# Reading a minibinder interface on holo-[acyl-carrier-protein] synthase

A tryptophan is the most distinctive residue of this site, where it sits on a helix in the company of phenylalanines, lysines and arginines. It belongs to holo-[acyl-carrier-protein] synthase from Metamycoplasmataceae, the target of a helical, 93-residue minibinder. Nothing here has been assayed: the structures and all effects on binding are a model's predictions.

Target sequence: MYNLKMIGVDLTKISRFKNKSEKFAKRILSHEEFEKWEINKDHSFLATRWAIKEAIYKADNNFFEFSKINVKKDNYYWFQNFYISVSHEGDLIIAFVIKKEKNESQN

Starting binder: SDEELLREWLEAIDELYDVIERVVRRETRGASPEIREAALQIAREARIASKELARELMRQLREDPDDELREFLREFVEAAREVREALEAILNQ

The predicted pose of the binder on its target:
Amino acid sequence: MYNLKMIGVDLTKISRFKNKSEKFAKRILSHEEFEKWEINKDHSFLATRWAIKEAIYKADNNFFEFSKINVKKDNYYWFQNFYISVSHEGDLIIAFVIKKEKNESQN
Amino acid sequence: SDEELLREWLEAIDELYDVIERVVRRETRGASPEIREAALQIAREARIASKELARELMRQLREDPDDELREFLREFVEAAREVREALEAILNQ
């Protein structure tokens, strides 16, 4: 039986992240994420990472320093033992996060 | 002041989640009691976590002042109130 506290959901507006400074972005983004954002300063990228990290914090309060969370994106978003799903509609982004307790224990 | 901002932010979260819970109750009227209670519990946990995050971000702002972040958080409070009002309007139709 899973604890509901392993689930985080967040909603934010993409437009709220327009024209943010590098200092603001560095507070939210890891070094690797900042290098990607810096290329064109895409506010949708910044909004997405904010929403994911809020959801991660809601799923695990130990993750309160957003700049230390390096969210990877290959085919899917991921960080450590979290499943991450992102959807958007117009100006809204919804991030949904599930923390996995035992990724390797079921071999 | 930062104290007033936090107070307004916590209040906006509570007002928003009061409406969110009403939306959840309305949208789950046809669902099993188990599904409805799970959905409500998710909303309750999200309210608690949102308030904890608000306190943590204000703590960080106190330790490392940042006018841009402070302004962003004020805008966030206003955006949350707009969402609450929109949801209330839908519920009253």

Each variant is made from, and compared with, the best design so far, which I call the template. Substitutions are always in the binder, and they carry forward only when a variant becomes the new template.

## 1. Glutamine 60 to methionine

Changing glutamine 60 to methionine, on helix 2, gives a predicted loss. The glutamine hydrogen-bonds to the backbone of target Phe64, whereas the methionine variant cannot be placed reliably on the target. Methionine has similar reach but no amide, so the missing hydrogen bond is a plausible cause.

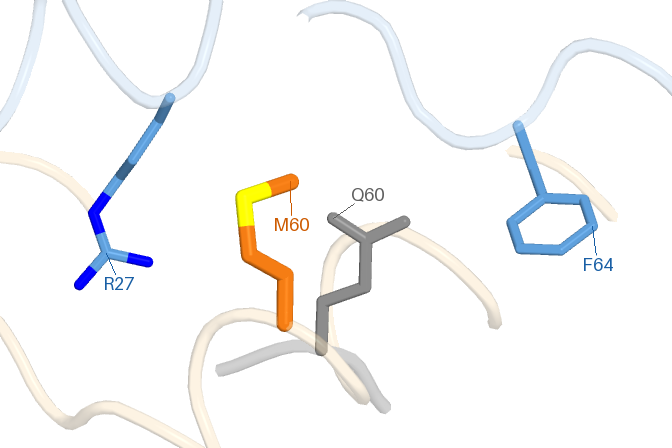
Glutamine 60 to methionine, with the old side chain in gray, the new one in orange, and target Arg27 and Phe64 in blue. In every panel, a dashed line is a polar contact in that particular model; only those that persist from model to model count as bonds in the text.

## 2. Glutamate 56 to tyrosine

The variant taking glutamate 56 to tyrosine scores below the template. On helix 2, Glu56 rests against target Phe64. An aromatic partner for that ring sounds reasonable, but the model finds no dependable arrangement of the complex, perhaps because a rigid ring fits less easily than a flexible chain.

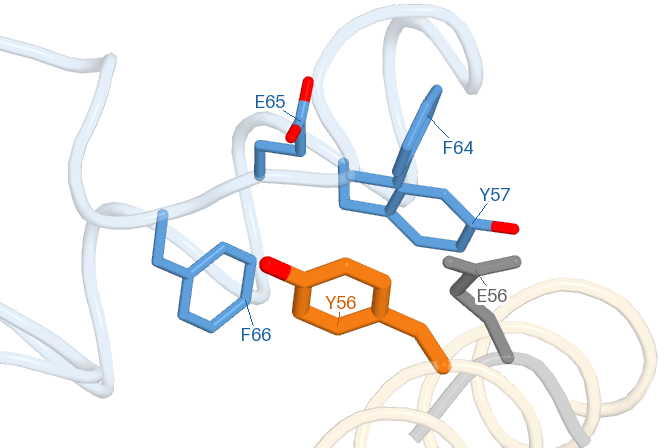
Glutamate 56 to tyrosine, with target Tyr57, Phe64, Glu65 and Phe66.

## 3. Isoleucine 42 to tryptophan and phenylalanine 72 to leucine

Together, isoleucine 42 to tryptophan and phenylalanine 72 to leucine are predicted to destabilize the complex. Ile42 on helix 2 only grazes target Leu4. Phe72 on helix 3 nestles among target Arg16, Phe17, Phe24 and Trp50, and its backbone hydrogen-bonds to that arginine. Removing so well-connected a ring could be costly, but the variant's placement is uncertain and neither substitution can be blamed alone.

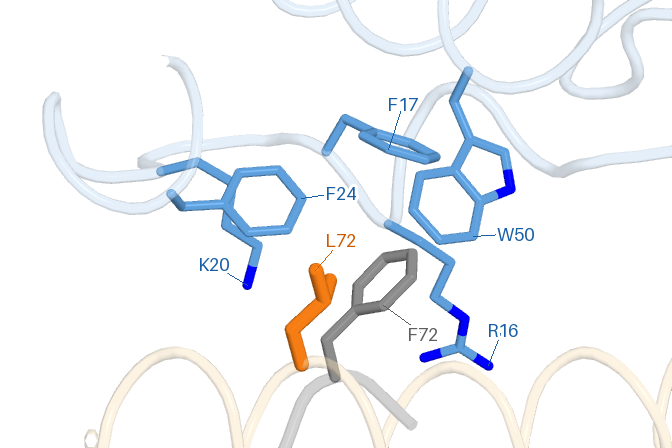
Phenylalanine 72 to leucine, with target Arg16, Phe17, Phe24 and Trp50.

## 4. Serine 50 to glutamine and leucine 53 to tyrosine

With serine 50 to glutamine and leucine 53 to tyrosine, both on helix 2, the design is expected to be a weaker binder. Ser50 brushes target Lys58, and Leu53 lies against target Glu54 and Tyr57. Both replacements are larger, which suggests crowding, though there is no trustworthy structure to show it.

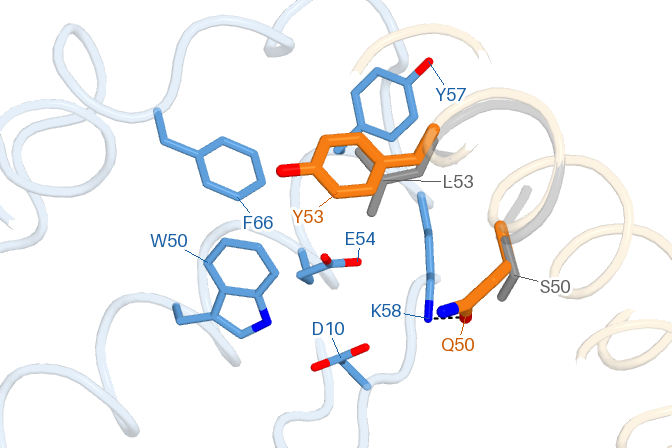
Serine 50 to glutamine and leucine 53 to tyrosine, with target Trp50, Glu54, Tyr57 and Lys58.

## 5. Glutamate 68 to glutamine

Taking glutamate 68 to glutamine yields a variant predicted to bind worse. This helix 3 glutamate hydrogen-bonds to both the backbone and side chain of target Ser21 and leans on target Phe24. The variant has no well-defined docking. Glutamine keeps the shape but loses the charge and an acceptor oxygen, so the target loop probably prefers a carboxylate.

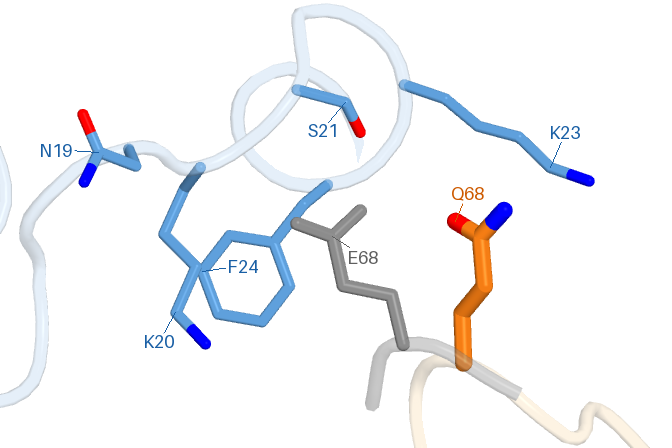
Glutamate 68 to glutamine, with target Lys20, Ser21 and Phe24.

## 6. Glutamate 75 to aspartate

Shortening glutamate 75 to aspartate leaves predicted binding about the same, and the template stays. From helix 3, Glu75 skims target Arg16 and Lys20. Aspartate settles against that arginine, but binder Phe72 loses its backbone hydrogen bond to it and binder Phe76 loses its packing there. The changes may simply cancel.

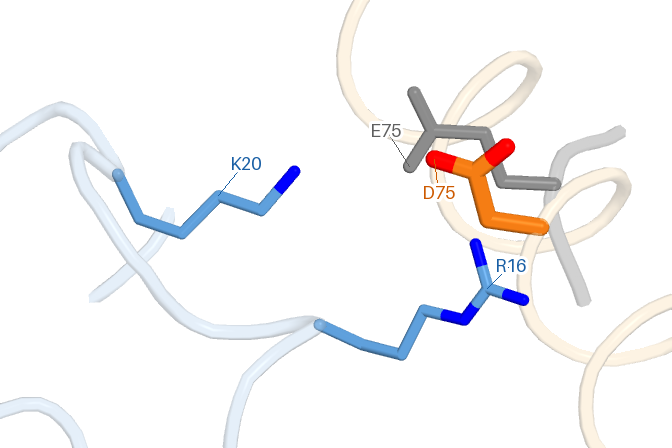
Glutamate 75 to aspartate, with target Arg16 and Lys20.

## 7. Serine 50 to methionine

On its own, serine 50 to methionine scores below the template. Serine's light touch on target Lys58 gives way to a complex the model cannot resolve with confidence. Both variants that enlarge this residue lose ground, which hints at limited room, although only this one isolates the position.

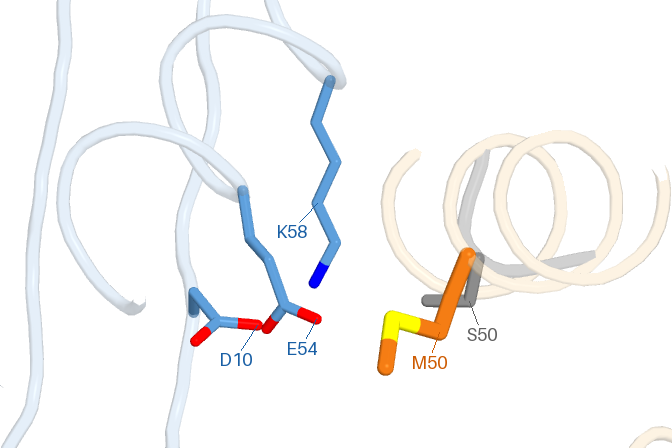
Serine 50 to methionine, with target Asp10, Glu54 and Lys58.

## 8. Alanine 79 to leucine

Changing alanine 79 to leucine brings a predicted gain, and this variant becomes the template. The helix 3 alanine has no lasting contact with the target, while leucine reaches Lys13 on a target strand, presumably using the hydrocarbon part of the lysine as a packing surface.

Elsewhere, binder Glu75 gains a salt bridge to target Arg16, binder Phe76 meets target Trp50, and binder Asp64 packs against target Arg27. Filling one gap seems to help seat the wider interface.

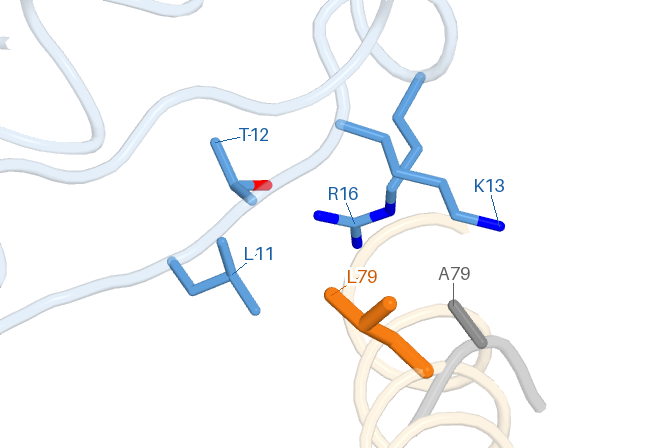
Alanine 79 to leucine, with target Leu11, Thr12, Lys13 and Arg16.

## 9. Aspartate 66 to lysine

Switching aspartate 66 to lysine causes a large predicted loss. Asp66, in the loop between helices 2 and 3, forms a salt bridge with target Arg27. With lysine, no convincing bound arrangement emerges. The likely trouble is that attraction turns into repulsion beside a positive patch that also includes target Lys23.

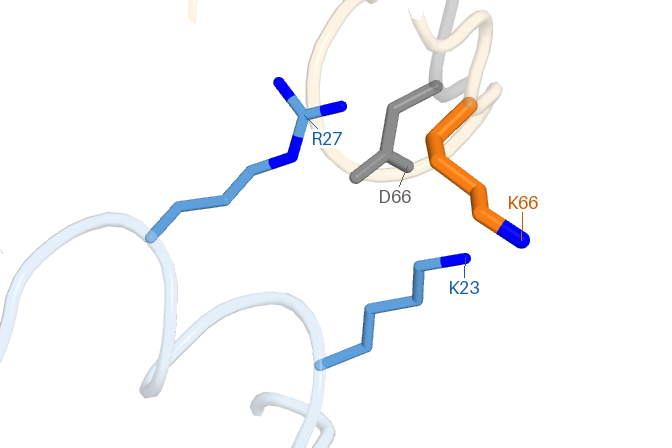
Aspartate 66 to lysine, with target Lys23 and Arg27.

## 10. Leucine 69 to tryptophan

The variant taking leucine 69 to tryptophan is predicted to bind far better and becomes the template, with Leu79 retained. Leu69 on helix 3 packs only against target Arg27, but tryptophan spans target Phe24, Arg27, Ile28 and Trp50. Its broad indole suits both nonpolar side chains and the flat face of an arginine. That coverage appears to easily outweigh the loss of packing between binder Asp64 and target Arg27.

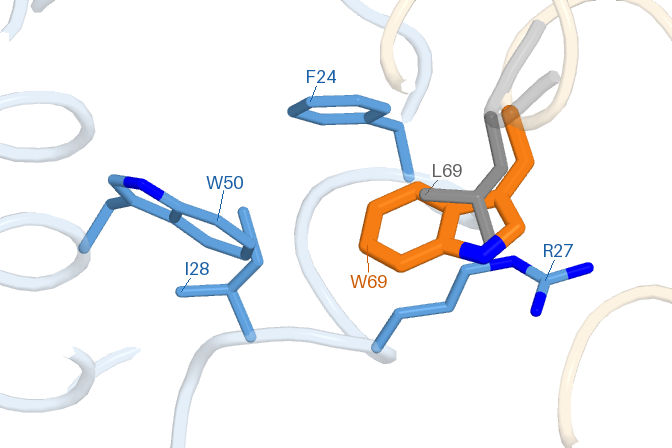
Leucine 69 to tryptophan, with target Phe24, Arg27, Ile28 and Trp50.

## 11. Arginine 59 to isoleucine

Converting arginine 59 to isoleucine makes no appreciable predicted difference, so arginine stays. Neither side chain keeps a contact with the target from this helix 2 position, which probably explains why even removing a charge matters so little.

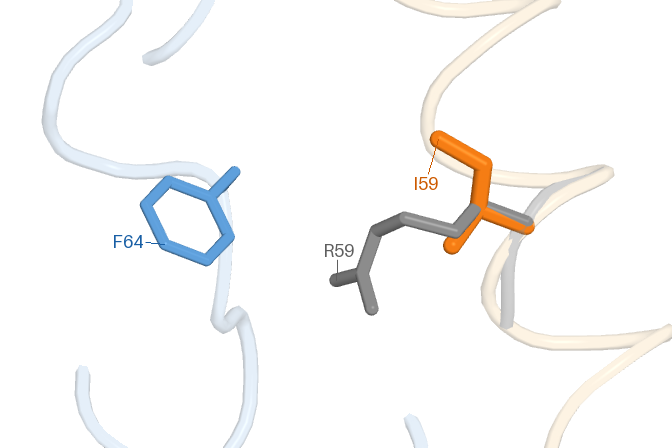
Arginine 59 to isoleucine, with target Phe64.

## 12. Phenylalanine 72 to tyrosine

The substitution of phenylalanine 72 to tyrosine is predicted to destabilize the complex. Tyrosine still lies against target Phe17, Phe24 and Trp50 and adds a hydrogen bond to that tryptophan. However, both the packing and the backbone hydrogen bond with target Arg16 disappear. Accommodating the hydroxyl apparently costs more than the new bond returns.

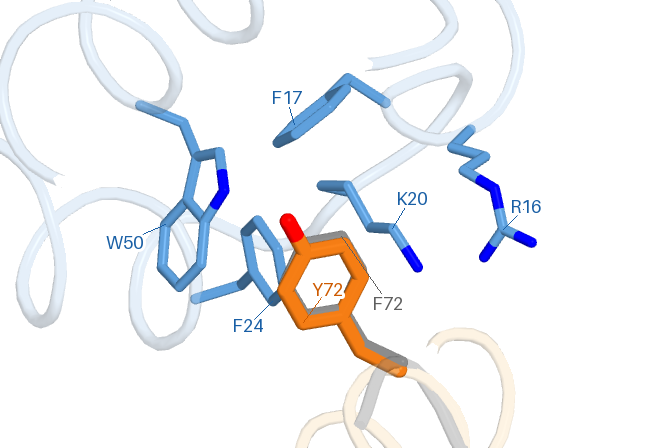
Phenylalanine 72 to tyrosine, with target Arg16, Phe17, Phe24 and Trp50.

## 13. Glutamate 52 to aspartate

Trimming glutamate 52 to aspartate scores about level with the template and is not carried forward. Either acid on helix 2 makes only glancing contact with target Tyr57 and Asn61, so there seems little for a shorter chain to disturb.

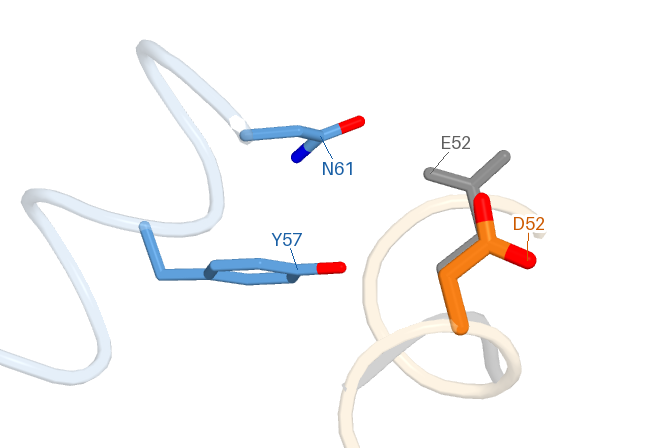
Glutamate 52 to aspartate, with target Tyr57 and Asn61.

## 14. Phenylalanine 72 to valine

With phenylalanine 72 to valine, the design is expected to be a much weaker binder. Valine touches target Lys20 and Phe24 but gives up target Arg16, Phe17 and Trp50. Salt bridges also break between binder Asp64 and target Lys23 and Arg27, and between binder Glu75 and target Arg16, although binder Glu82 picks up the latter arginine. A small, branched residue probably leaves the aromatic pocket underfilled and lets the binder shift.

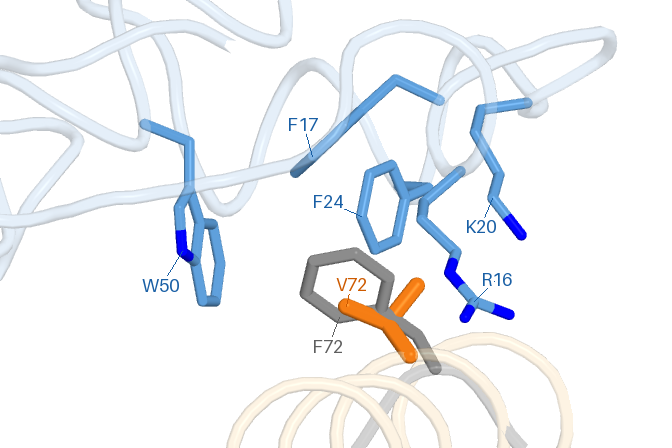
Phenylalanine 72 to valine, with target Arg16, Phe17, Lys20, Phe24 and Trp50.

## 15. Phenylalanine 76 to glutamate

Changing phenylalanine 76 to glutamate scores far above the template, so Glu76 joins Trp69 and Leu79 in a new one. The helix 3 phenylalanine rests on target Arg16 and Trp50. Glutamate instead forms a salt bridge with that arginine, and binder Leu79 gains contact with target Leu11.

The new carboxylate also lies near target Glu54, which would normally be unfavorable. My reading is that pairing with the arginine more than compensates, and that this charged spot is a poor home for a nonpolar ring.

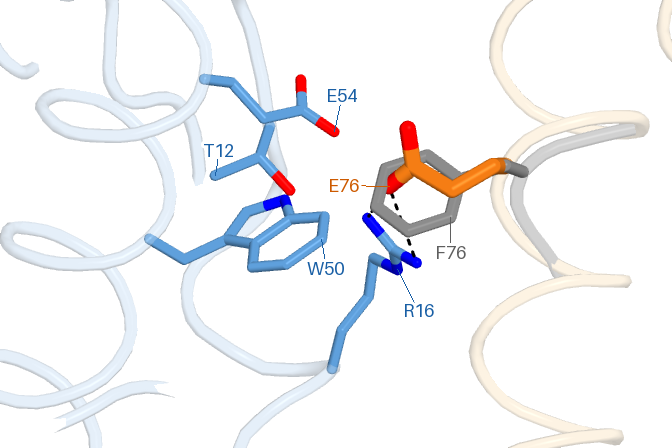
Phenylalanine 76 to glutamate, with target Thr12, Arg16, Trp50 and Glu54.

## 16. Arginine 59 to methionine

Taking arginine 59 to methionine is essentially neutral in the prediction, and the template is unchanged. Like arginine and isoleucine, methionine finds no steady partner on the target. A salt bridge from binder Asp66 to target Arg27, seen in earlier templates, reappears without evident benefit.

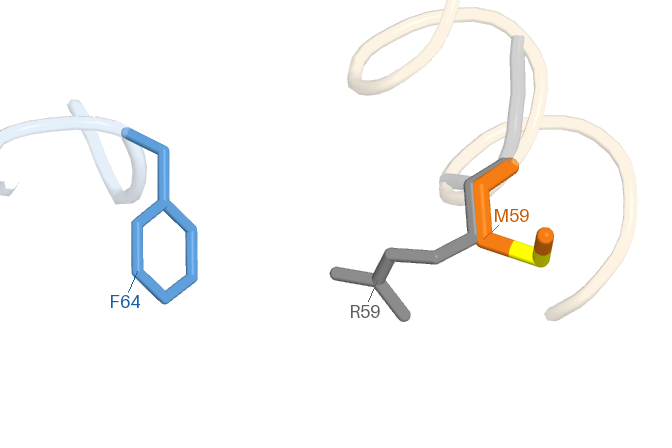
Arginine 59 to methionine, with target Phe64.

## 17. Phenylalanine 72 to aspartate

Switching phenylalanine 72 to aspartate gives a predicted loss. Aspartate keeps the backbone hydrogen bond to target Arg16 and the contact with target Phe24, and it adds salt bridges to target Arg16 and Lys20. It no longer reaches target Phe17 or Trp50.

Other contacts reshuffle: target Lys23 trades binder Asp64 for Asp66, for example, and binder Leu53 and Leu79 let go of target Phe66 and Leu11, respectively. Charge pairing does not seem to replace a ring in this pocket.

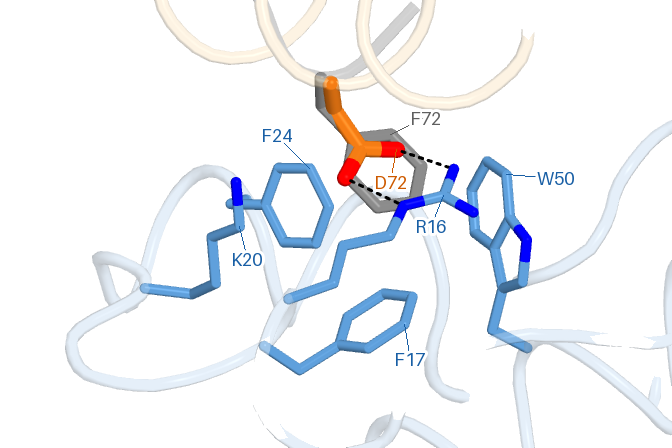
Phenylalanine 72 to aspartate, with target Arg16, Phe17, Lys20, Phe24 and Trp50.

## 18. Alanine 46 to leucine and glutamate 52 to glycine

Together, alanine 46 to leucine and glutamate 52 to glycine are predicted to stabilize the complex, and both helix 2 substitutions are kept. Ala46 has no persistent target contact, whereas leucine lies against target Lys58. Glu52 packs against target Tyr57 in this template, and glycine hardly reaches it. Binder Glu76 also comes near the like charge of target Asp10. The added leucine packing is a tempting explanation, but neither substitution is tested alone, so the credit belongs to the pair.

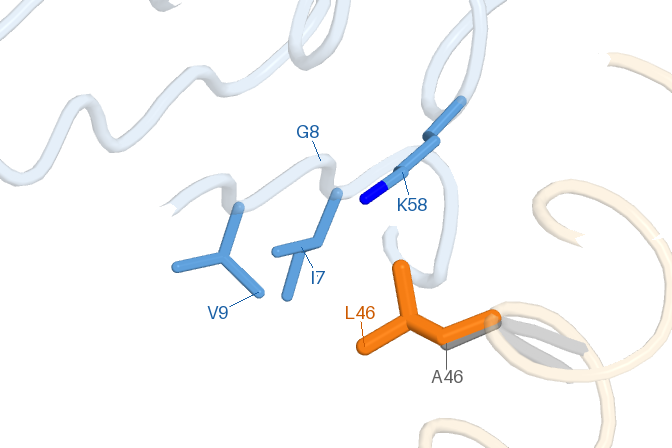
Alanine 46 to leucine, with target Ile7, Gly8, Val9 and Lys58.

## The final design and what this target wants

The best design overall carries Leu46, Gly52, Trp69, Glu76 and Leu79. It is predicted to bind far better than the start, with a confidently modelled interface.

Final binder: SDEELLREWLEAIDELYDVIERVVRRETRGASPEIREAALQIARELRIASKGLARELMRQLREDPDDEWREFLREEVELAREVREALEAILNQ

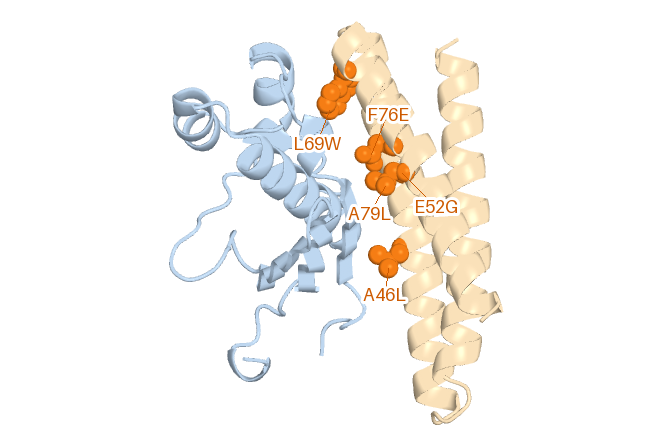
The whole final complex, with the target in pale blue, the binder in pale orange, and side chains that differ from the start as orange spheres.

The predictions favor an aromatic center on helix 3, with binder Trp69 and Phe72 sharing target Phe24 and Trp50. Position 69 benefits from the large indole, while position 72 prefers phenylalanine to tyrosine, valine or aspartate. Leucines extend the packing: binder Leu79 ends up on target Leu11 and Thr12, and binder Leu46, Leu53 and Leu57 line the target helix that bears Trp50, Tyr57 and Lys58. Leu46 is supported only in combination with Gly52.

Around that center, the predictions favor acids facing the target's basic residues. Binder Glu76 and Glu75 pair with target Arg16, binder Glu82 with target Lys13, and the loop holding binder Asp64 and Asp66 faces target Lys23 and Arg27. They also favor keeping binder Glu68 and Gln60 as hydrogen-bond partners for the target loops at Ser21 and Phe64.

Binder position 59 tolerates both replacements tried, and positions 52 and 75 accept a shorter acid. The changes to avoid, as modelled, are a positive charge at binder position 66, added bulk at 50, tyrosine at 56, loss of the amide at 60 or the carboxylate at 68, and giving up the phenylalanine at 72.